The starting design is an 82-residue helical minibinder that lays its first two helices against a largely acidic patch of a UspA-like universal stress protein from Halobacteria. All structures and binding effects described here are predicted by computation, not measured.

Target sequence: MYERVLCPTDGSDNAELAAKRAIRMAKQYNAELHVLYVVEKSREDPEQKGLAEKIAEERKAARSVIERLERNAADAGIAVESTVTTGIPRTAIETYADDHDIGAIVIGSTGADGVSEKLLGTVSKYVVNEAPADVLIVRRDSEIE

Starting design: NRVYTAREVERARRRLERLIRKYRRYRASGDPEDLRHLYGMMERFRARFPGLRYAPARDLGELLARFEEAYRAVRRILRRLQ

A model of the two together, with the target as the first chain:
Amino acid sequence: MYERVLCPTDGSDNAELAAKRAIRMAKQYNAELHVLYVVEKSREDPEQKGLAEKIAEERKAARSVIERLERNAADAGIAVESTVTTGIPRTAIETYADDHDIGAIVIGSTGADGVSEKLLGTVSKYVVNEAPADVLIVRRDSEIE
Amino acid sequence: NRVYTAREVERARRRLERLIRKYRRYRASGDPEDLRHLYGMMERFRARFPGLRYAPARDLGELLARFEEAYRAVRRILRRLQ
Repeated sequence: MYERVLCPTDGSDNAELAAKRAIRMAKQYNAELHVLYVVEKSREDPEQKGLAEKIAEERKAARSVIERLERNAADAGIAVESTVTTGIPRTAIETYADDHDIGAIVIGSTGADGVSEKLLGTVSKYVVNEAPADVLIVRRDSEIE
Repeated sequence: NRVYTAREVERARRRLERLIRKYRRYRASGDPEDLRHLYGMMERFRARFPGLRYAPARDLGELLARFEEAYRAVRRILRRLQ
């Protein structure tokens, strides 16, 4: 059914839950797993002092998250492709899914925190509405086996 | 001249429809960053599906014409914004 499954991550606990589900889903469908870590670039102050250092720090943290997910995918016998990019999460996810013919996106309901918008975080809501793929929203109480 | 499967054509059609819808929204808003994002997606589509107009699919020609009109409009706008 799905040939390629995308799991966007920001390293949060919700993203880790989504990653476990994405691995299980990729195994179930014999799909490639694509992991995308987006280092967020703010639109509010692109010339902010220290921005380059903050981005470099997050890129280093991203590698640790990616390496862990790659190990987990390898342990599950799943082909995995990983990408770290800098940009606006919602558009990076949309672009990646379009460019790689992603069939399914597995994403947490919220990012680093519970969002005041009630149902979905801003990124998840955008992805559901705009991405060229089926979307599975993973909530904190989801079982992962 | 690439030959496309029926599945590839259907994927391309869905992408065209999305790009045209996105154009209508972004033209109305006028946000330059949204238009730059859209232009990038249009460029990637054109690179991914060369020669799509030759695929044997009903109504694809009309959809492609609307896409090309939108593509040229966005390019024109962005050139004026530098």

Binder helix 1 presents R7, R15, R18, K22 and R25, which form salt bridges along the target's E3, D101, D98, E94 and E130. From helix 2, H37, M41 and R44 rest on a target helix at T91, E94 and T95, while R48 pairs with target D101. Every change below is made in the binder.

The first step, R25K, ranks about level with the start, which remains the incumbent. Lysine keeps the salt bridge to target E130, so either positive side chain seems to serve. Binder R44 loses its hydrogen bond to target T95 at no evident cost.

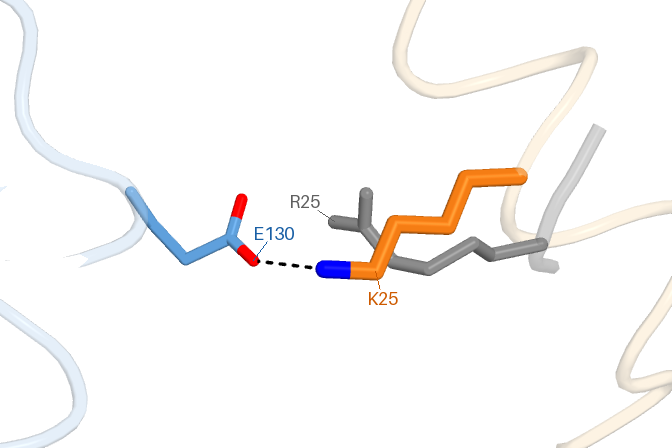
R25K beside target E130, with the old side chain in gray, the new one in orange and target residues in blue. Only one of the repeated predictions is pictured each time, with dashes for its possible hydrogen bonds; only those that persist from model to model count as bonds in the text.

R15K/R25K ranks far better and becomes the incumbent. Since R25K alone makes little difference, the gain probably comes from position 15. Lysine there keeps the salt bridges to target D98 and D101 and the hydrogen bond to the D98 backbone, but no longer packs against D98. Nearby, binder R18 gives up its bridge to D98, H37 settles against target E94, and R48 reaches the backbone of target D99. The smaller charged group may let its neighbors arrange themselves more favorably.

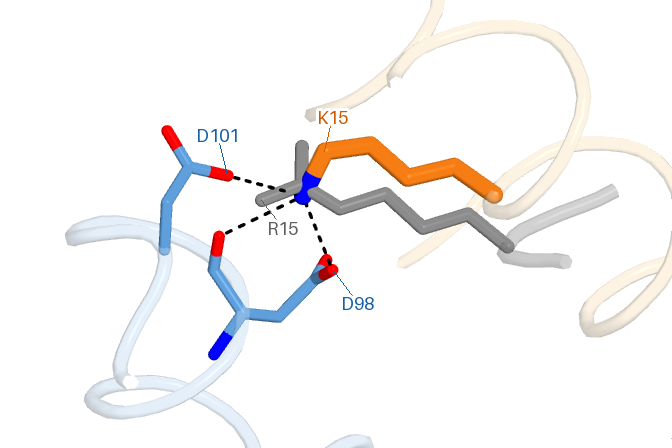
R15K with target D98 and D101.

R48Q, on helix 2, is expected to be a much weaker binder. Arginine pairs with target D101 and hydrogen-bonds to the backbone at D98 and D99, whereas the shorter, neutral glutamine holds no lasting contact. Charge and reach both seem useful here.

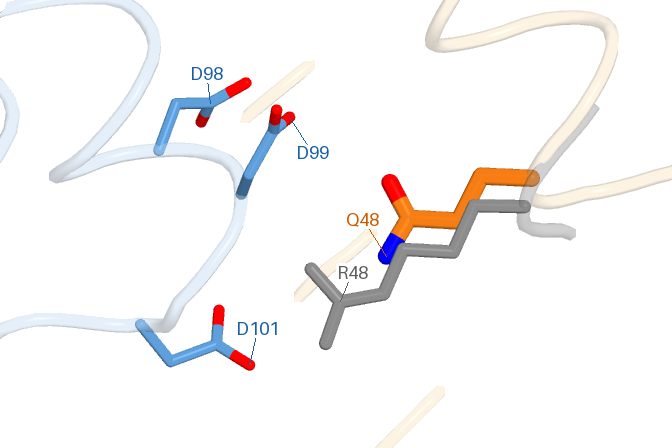
R48Q with target D98, D99 and D101.

With K15F/I77V, the design ranks far lower. Phenylalanine only grazes target D98 and can replace neither lysine's salt bridges nor its hydrogen bond. Binder position 77, on helix 3, has no stable target contact before or after, so K15F is the likelier cause, though the two are not separated.

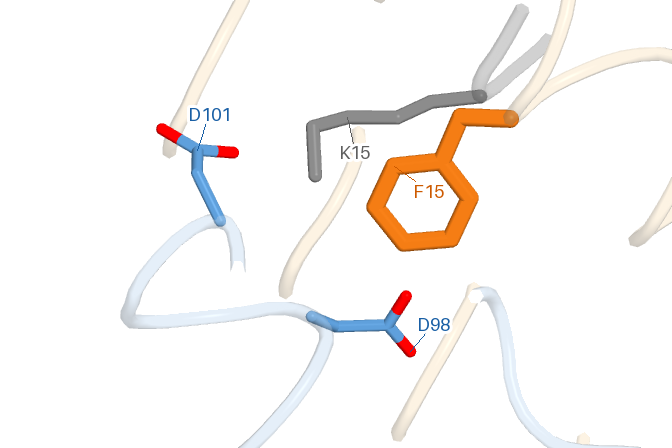
K15F with target D98 and D101.

K22F/Y26F is expected to hurt greatly, and the binder can no longer be placed reliably on the target. In the incumbent, K22 bridges target E94 and E130, while Y26 only brushes target Y126 and E130. Removing a positive charge from between two carboxylates is a plausible cause, but the lost tyrosine hydroxyl may also matter.

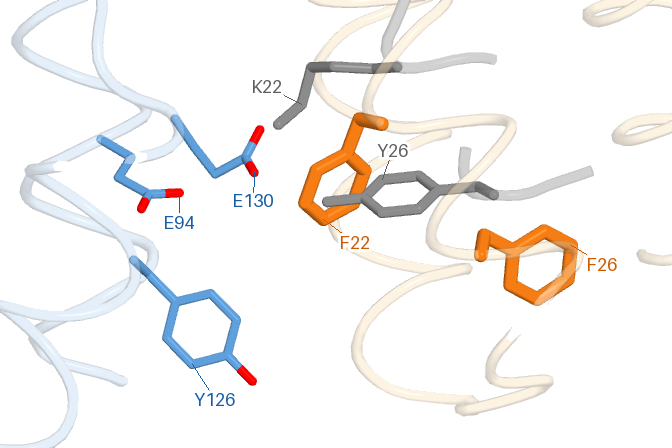
K22F/Y26F with target E94, Y126 and E130.

The next step, R18Q/R44I, ranks far worse. Binder R18 pairs with target E94, hydrogen-bonds to the E130 backbone and lies against P132; glutamine merely skims E94 and D98. Isoleucine at 44 still rests on target T95 but cannot keep the bridge to D99. The binder shifts, losing the link from its R7 to target E3, and new pairs, such as binder D34 with target R90, apparently do not compensate.

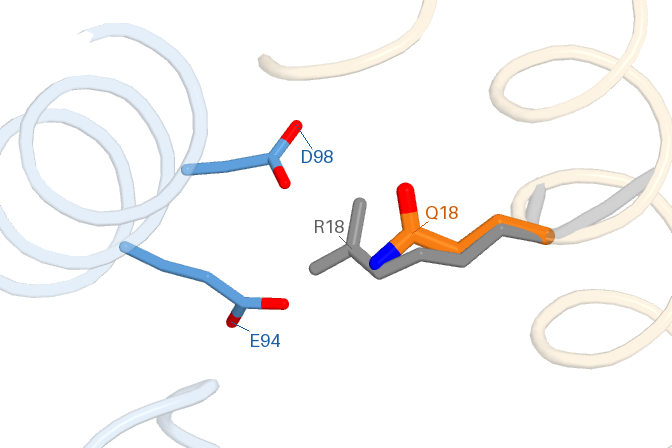
R18Q with target E94 and D98, the old binder superimposed on the new pose.

R48L ranks far below the incumbent. Leucine finds no steady partner on the target, and binder K15 also loses its bridge to target D101. A polar and a hydrophobic replacement have now fared alike, which suggests that the position needs a long, positive side chain.

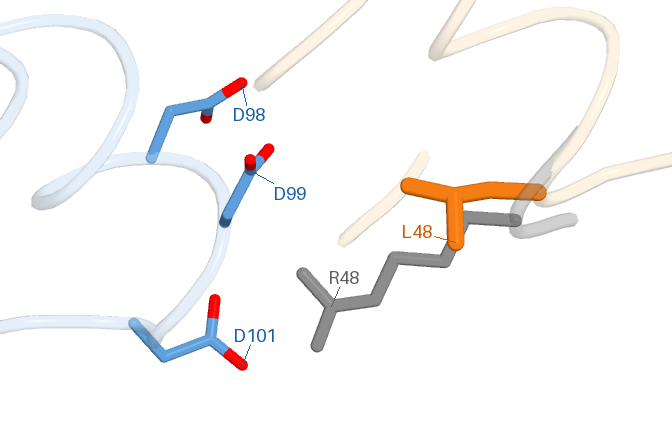
R48L with target D98, D99 and D101.

R11L/L16M is expected to be a stronger binder and is carried forward. Binder R11 pairs with target D101 but also sits close to the like charge of target R4. Leucine gives up both interactions and touches D101 lightly, so relief from repulsion may outweigh the lost bridge. Position 16 makes no persistent target contact with either side chain, although an effect within the binder cannot be excluded.

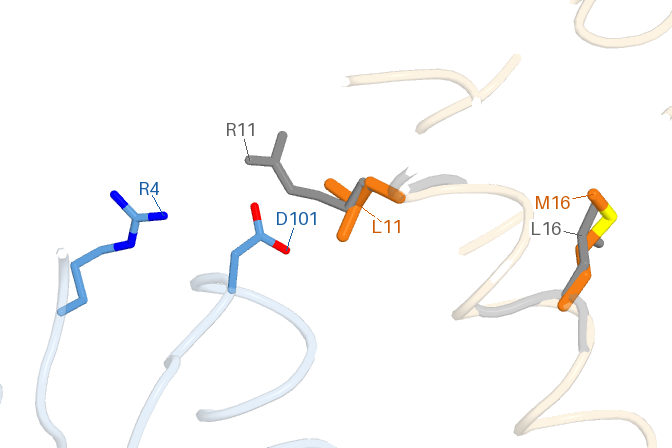
R11L/L16M with target R4 and D101.

K15E/R18F ranks far lower, with no dependable bound arrangement. Glutamate puts negative charge where lysine faced target D98 and D101, and phenylalanine cannot supply arginine's polar bonds to target E94 and E130. Either change could account for the result.

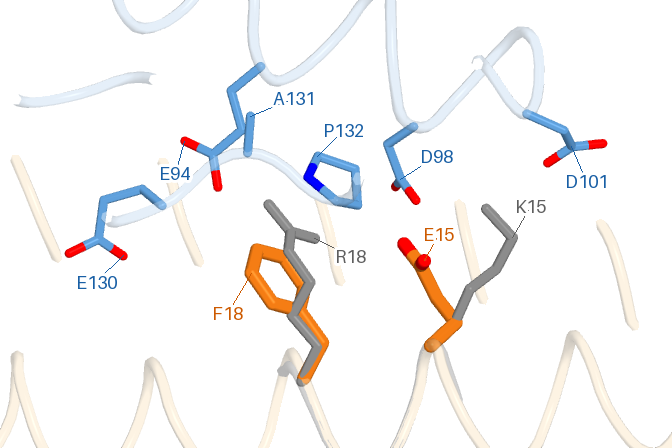
K15E/R18F overlaid on the earlier design's pose, with target E94, D98, D101, E130, A131 and P132.

The pair K25R/R48Q is expected to hurt badly. Arginine at 25 keeps the bridge to target E130, while glutamine at 48 reduces the bridge with target D101 to a faint touch. The earlier single changes at these positions point to R48Q as the cause.

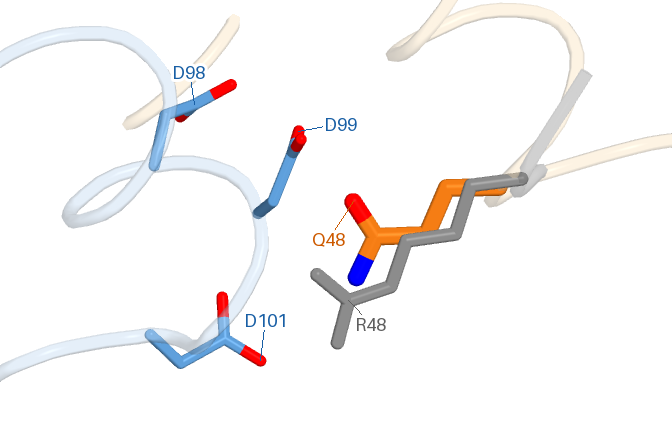
R48Q with target D98, D99 and D101.

K22V/M41F ranks far worse, and its placement on the target is uncertain. Valine cannot make lysine's bridges to target E94 and E130, and phenylalanine brings a rigid ring where methionine lay against E94. The resemblance to K22F/Y26F casts suspicion on the loss of K22, though neither step isolates it.

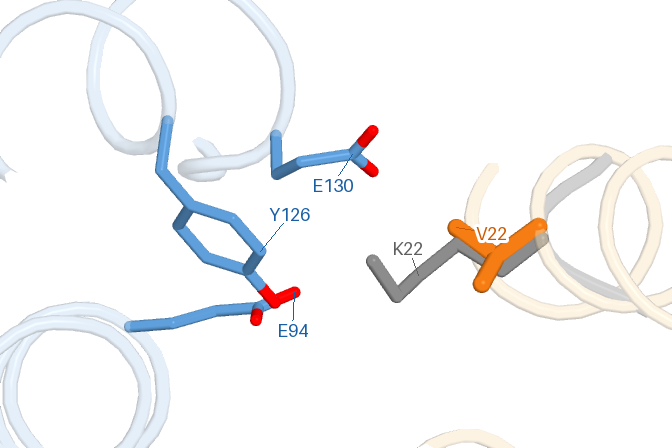
K22V overlaid on the earlier design's pose, with target E94, Y126 and E130.

L11H/Y26H ranks lower. Histidine at 11 gains a hydrogen bond and closer packing with target D101, while histidine at 26 stays marginally in touch with target E130 and loses the slight contact with Y126. These contacts do not readily explain the decline.

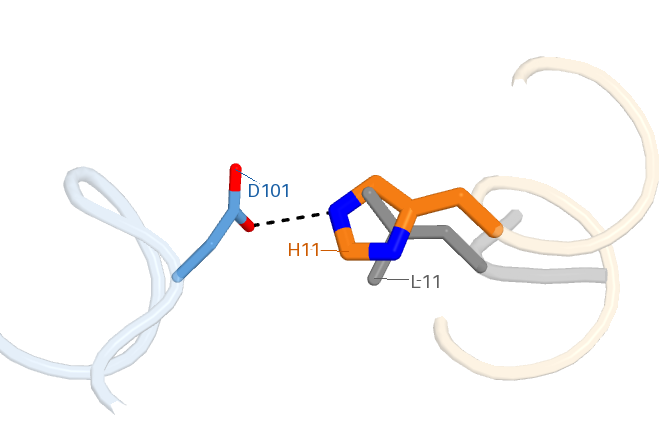
L11H with target D101.

M41L ranks higher and becomes the incumbent. Methionine at this helix 2 position lies against target E94, whereas leucine rests on the neighboring T95. The branched hydrophobic side chain may fit better beside threonine's methyl group.

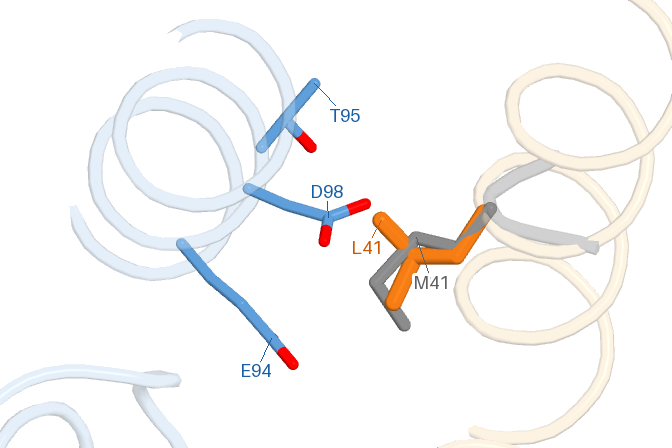
M41L with target E94, T95 and D98.

With R7L/L41V, the design is expected to be a much weaker binder, and no reliable complex emerges. Leucine at 7 removes the charge that pairs with target E3, along with its closeness to target R4. Valine at 41 may be too short to reach target T95 and is also less suited to a helix. Either change may be responsible.

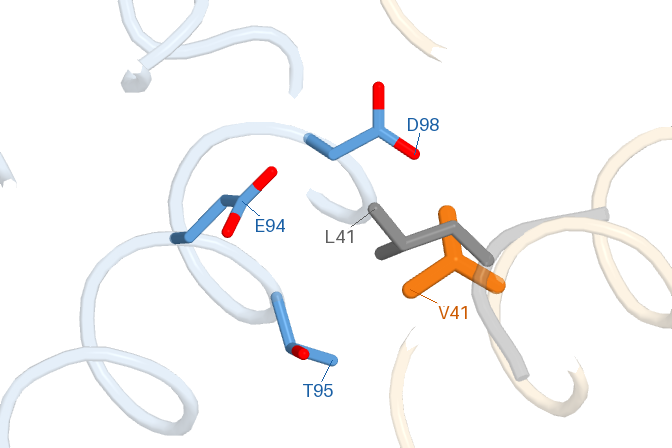
L41V with target E94, T95 and D98.

K15R/I77R ranks far lower. Arginine at 15 keeps both salt bridges but lacks the hydrogen bond to the target's D98 backbone, and binder R18 again pairs with D98. This fits the earlier preference for lysine. Position 77 still has no lasting target contact, but a charge there could disturb the binder's own packing.

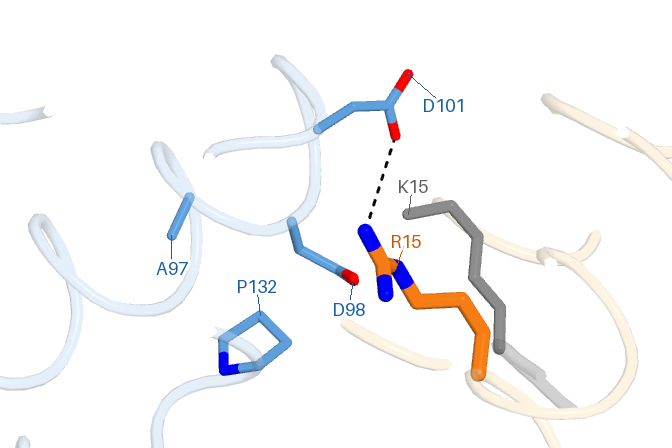
K15R with target A97, D98, D101 and P132.

L11M/R44Q is expected to hurt severely, leaving the bound position unresolved. Methionine preserves the hydrophobic character of the leucine lying against target D101. Glutamine, however, cannot keep the bridge that R44 makes to target D99 while resting on T95 and D99. That loss, shared with R18Q/R44I, is the likelier explanation, although position 44 is never changed alone.

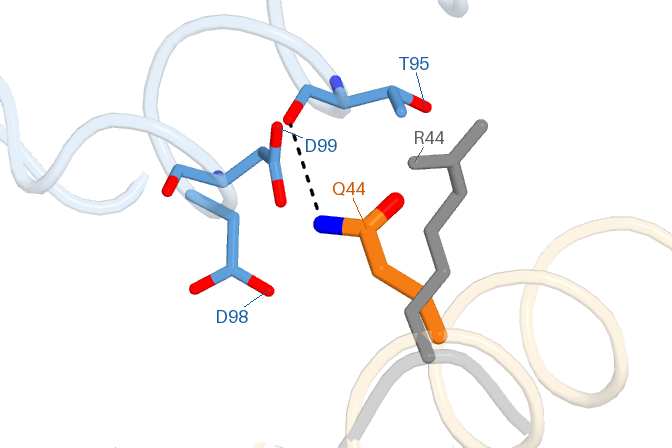
R44Q with target T95, D98 and D99.

The best design overall carries R11L/R15K/L16M/R25K/M41L. It ranks far better than the start, and its interface is predicted with confidence. Its contacts also include a hydrogen bond from binder Y26 to target E130 and a salt bridge from binder E33 to target R43.

Final design: NRVYTAREVELARRKMERLIRKYRKYRASGDPEDLRHLYGLMERFRARFPGLRYAPARDLGELLARFEEAYRAVRRILRRLQ

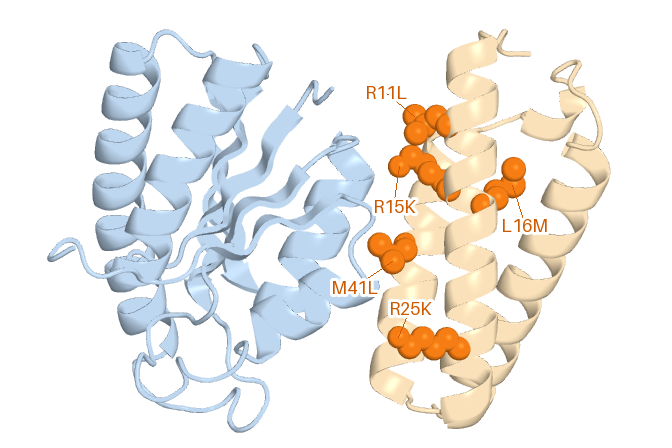
The final complex, with the target in pale blue, the binder in pale orange and side chains that differ from the start as orange spheres.

Against this target, the predictions favor two helices that set long, positive side chains against the carboxylates of E94, D98, D99, D101 and E130. The clearest cases are binder R48 facing target D101 and lysine, in preference to arginine, at 15 between target D98 and D101. Binder R18, K22 and R44 also appear to carry the interface, though the evidence comes from paired changes, while position 25 accepts lysine or arginine. Leucine is favored at 41, over target T95, and probably at 11, where a positive charge would sit near target R4. The predictions disfavor trading the central positive residues for neutral or acidic ones, even when the replacement still touches the target.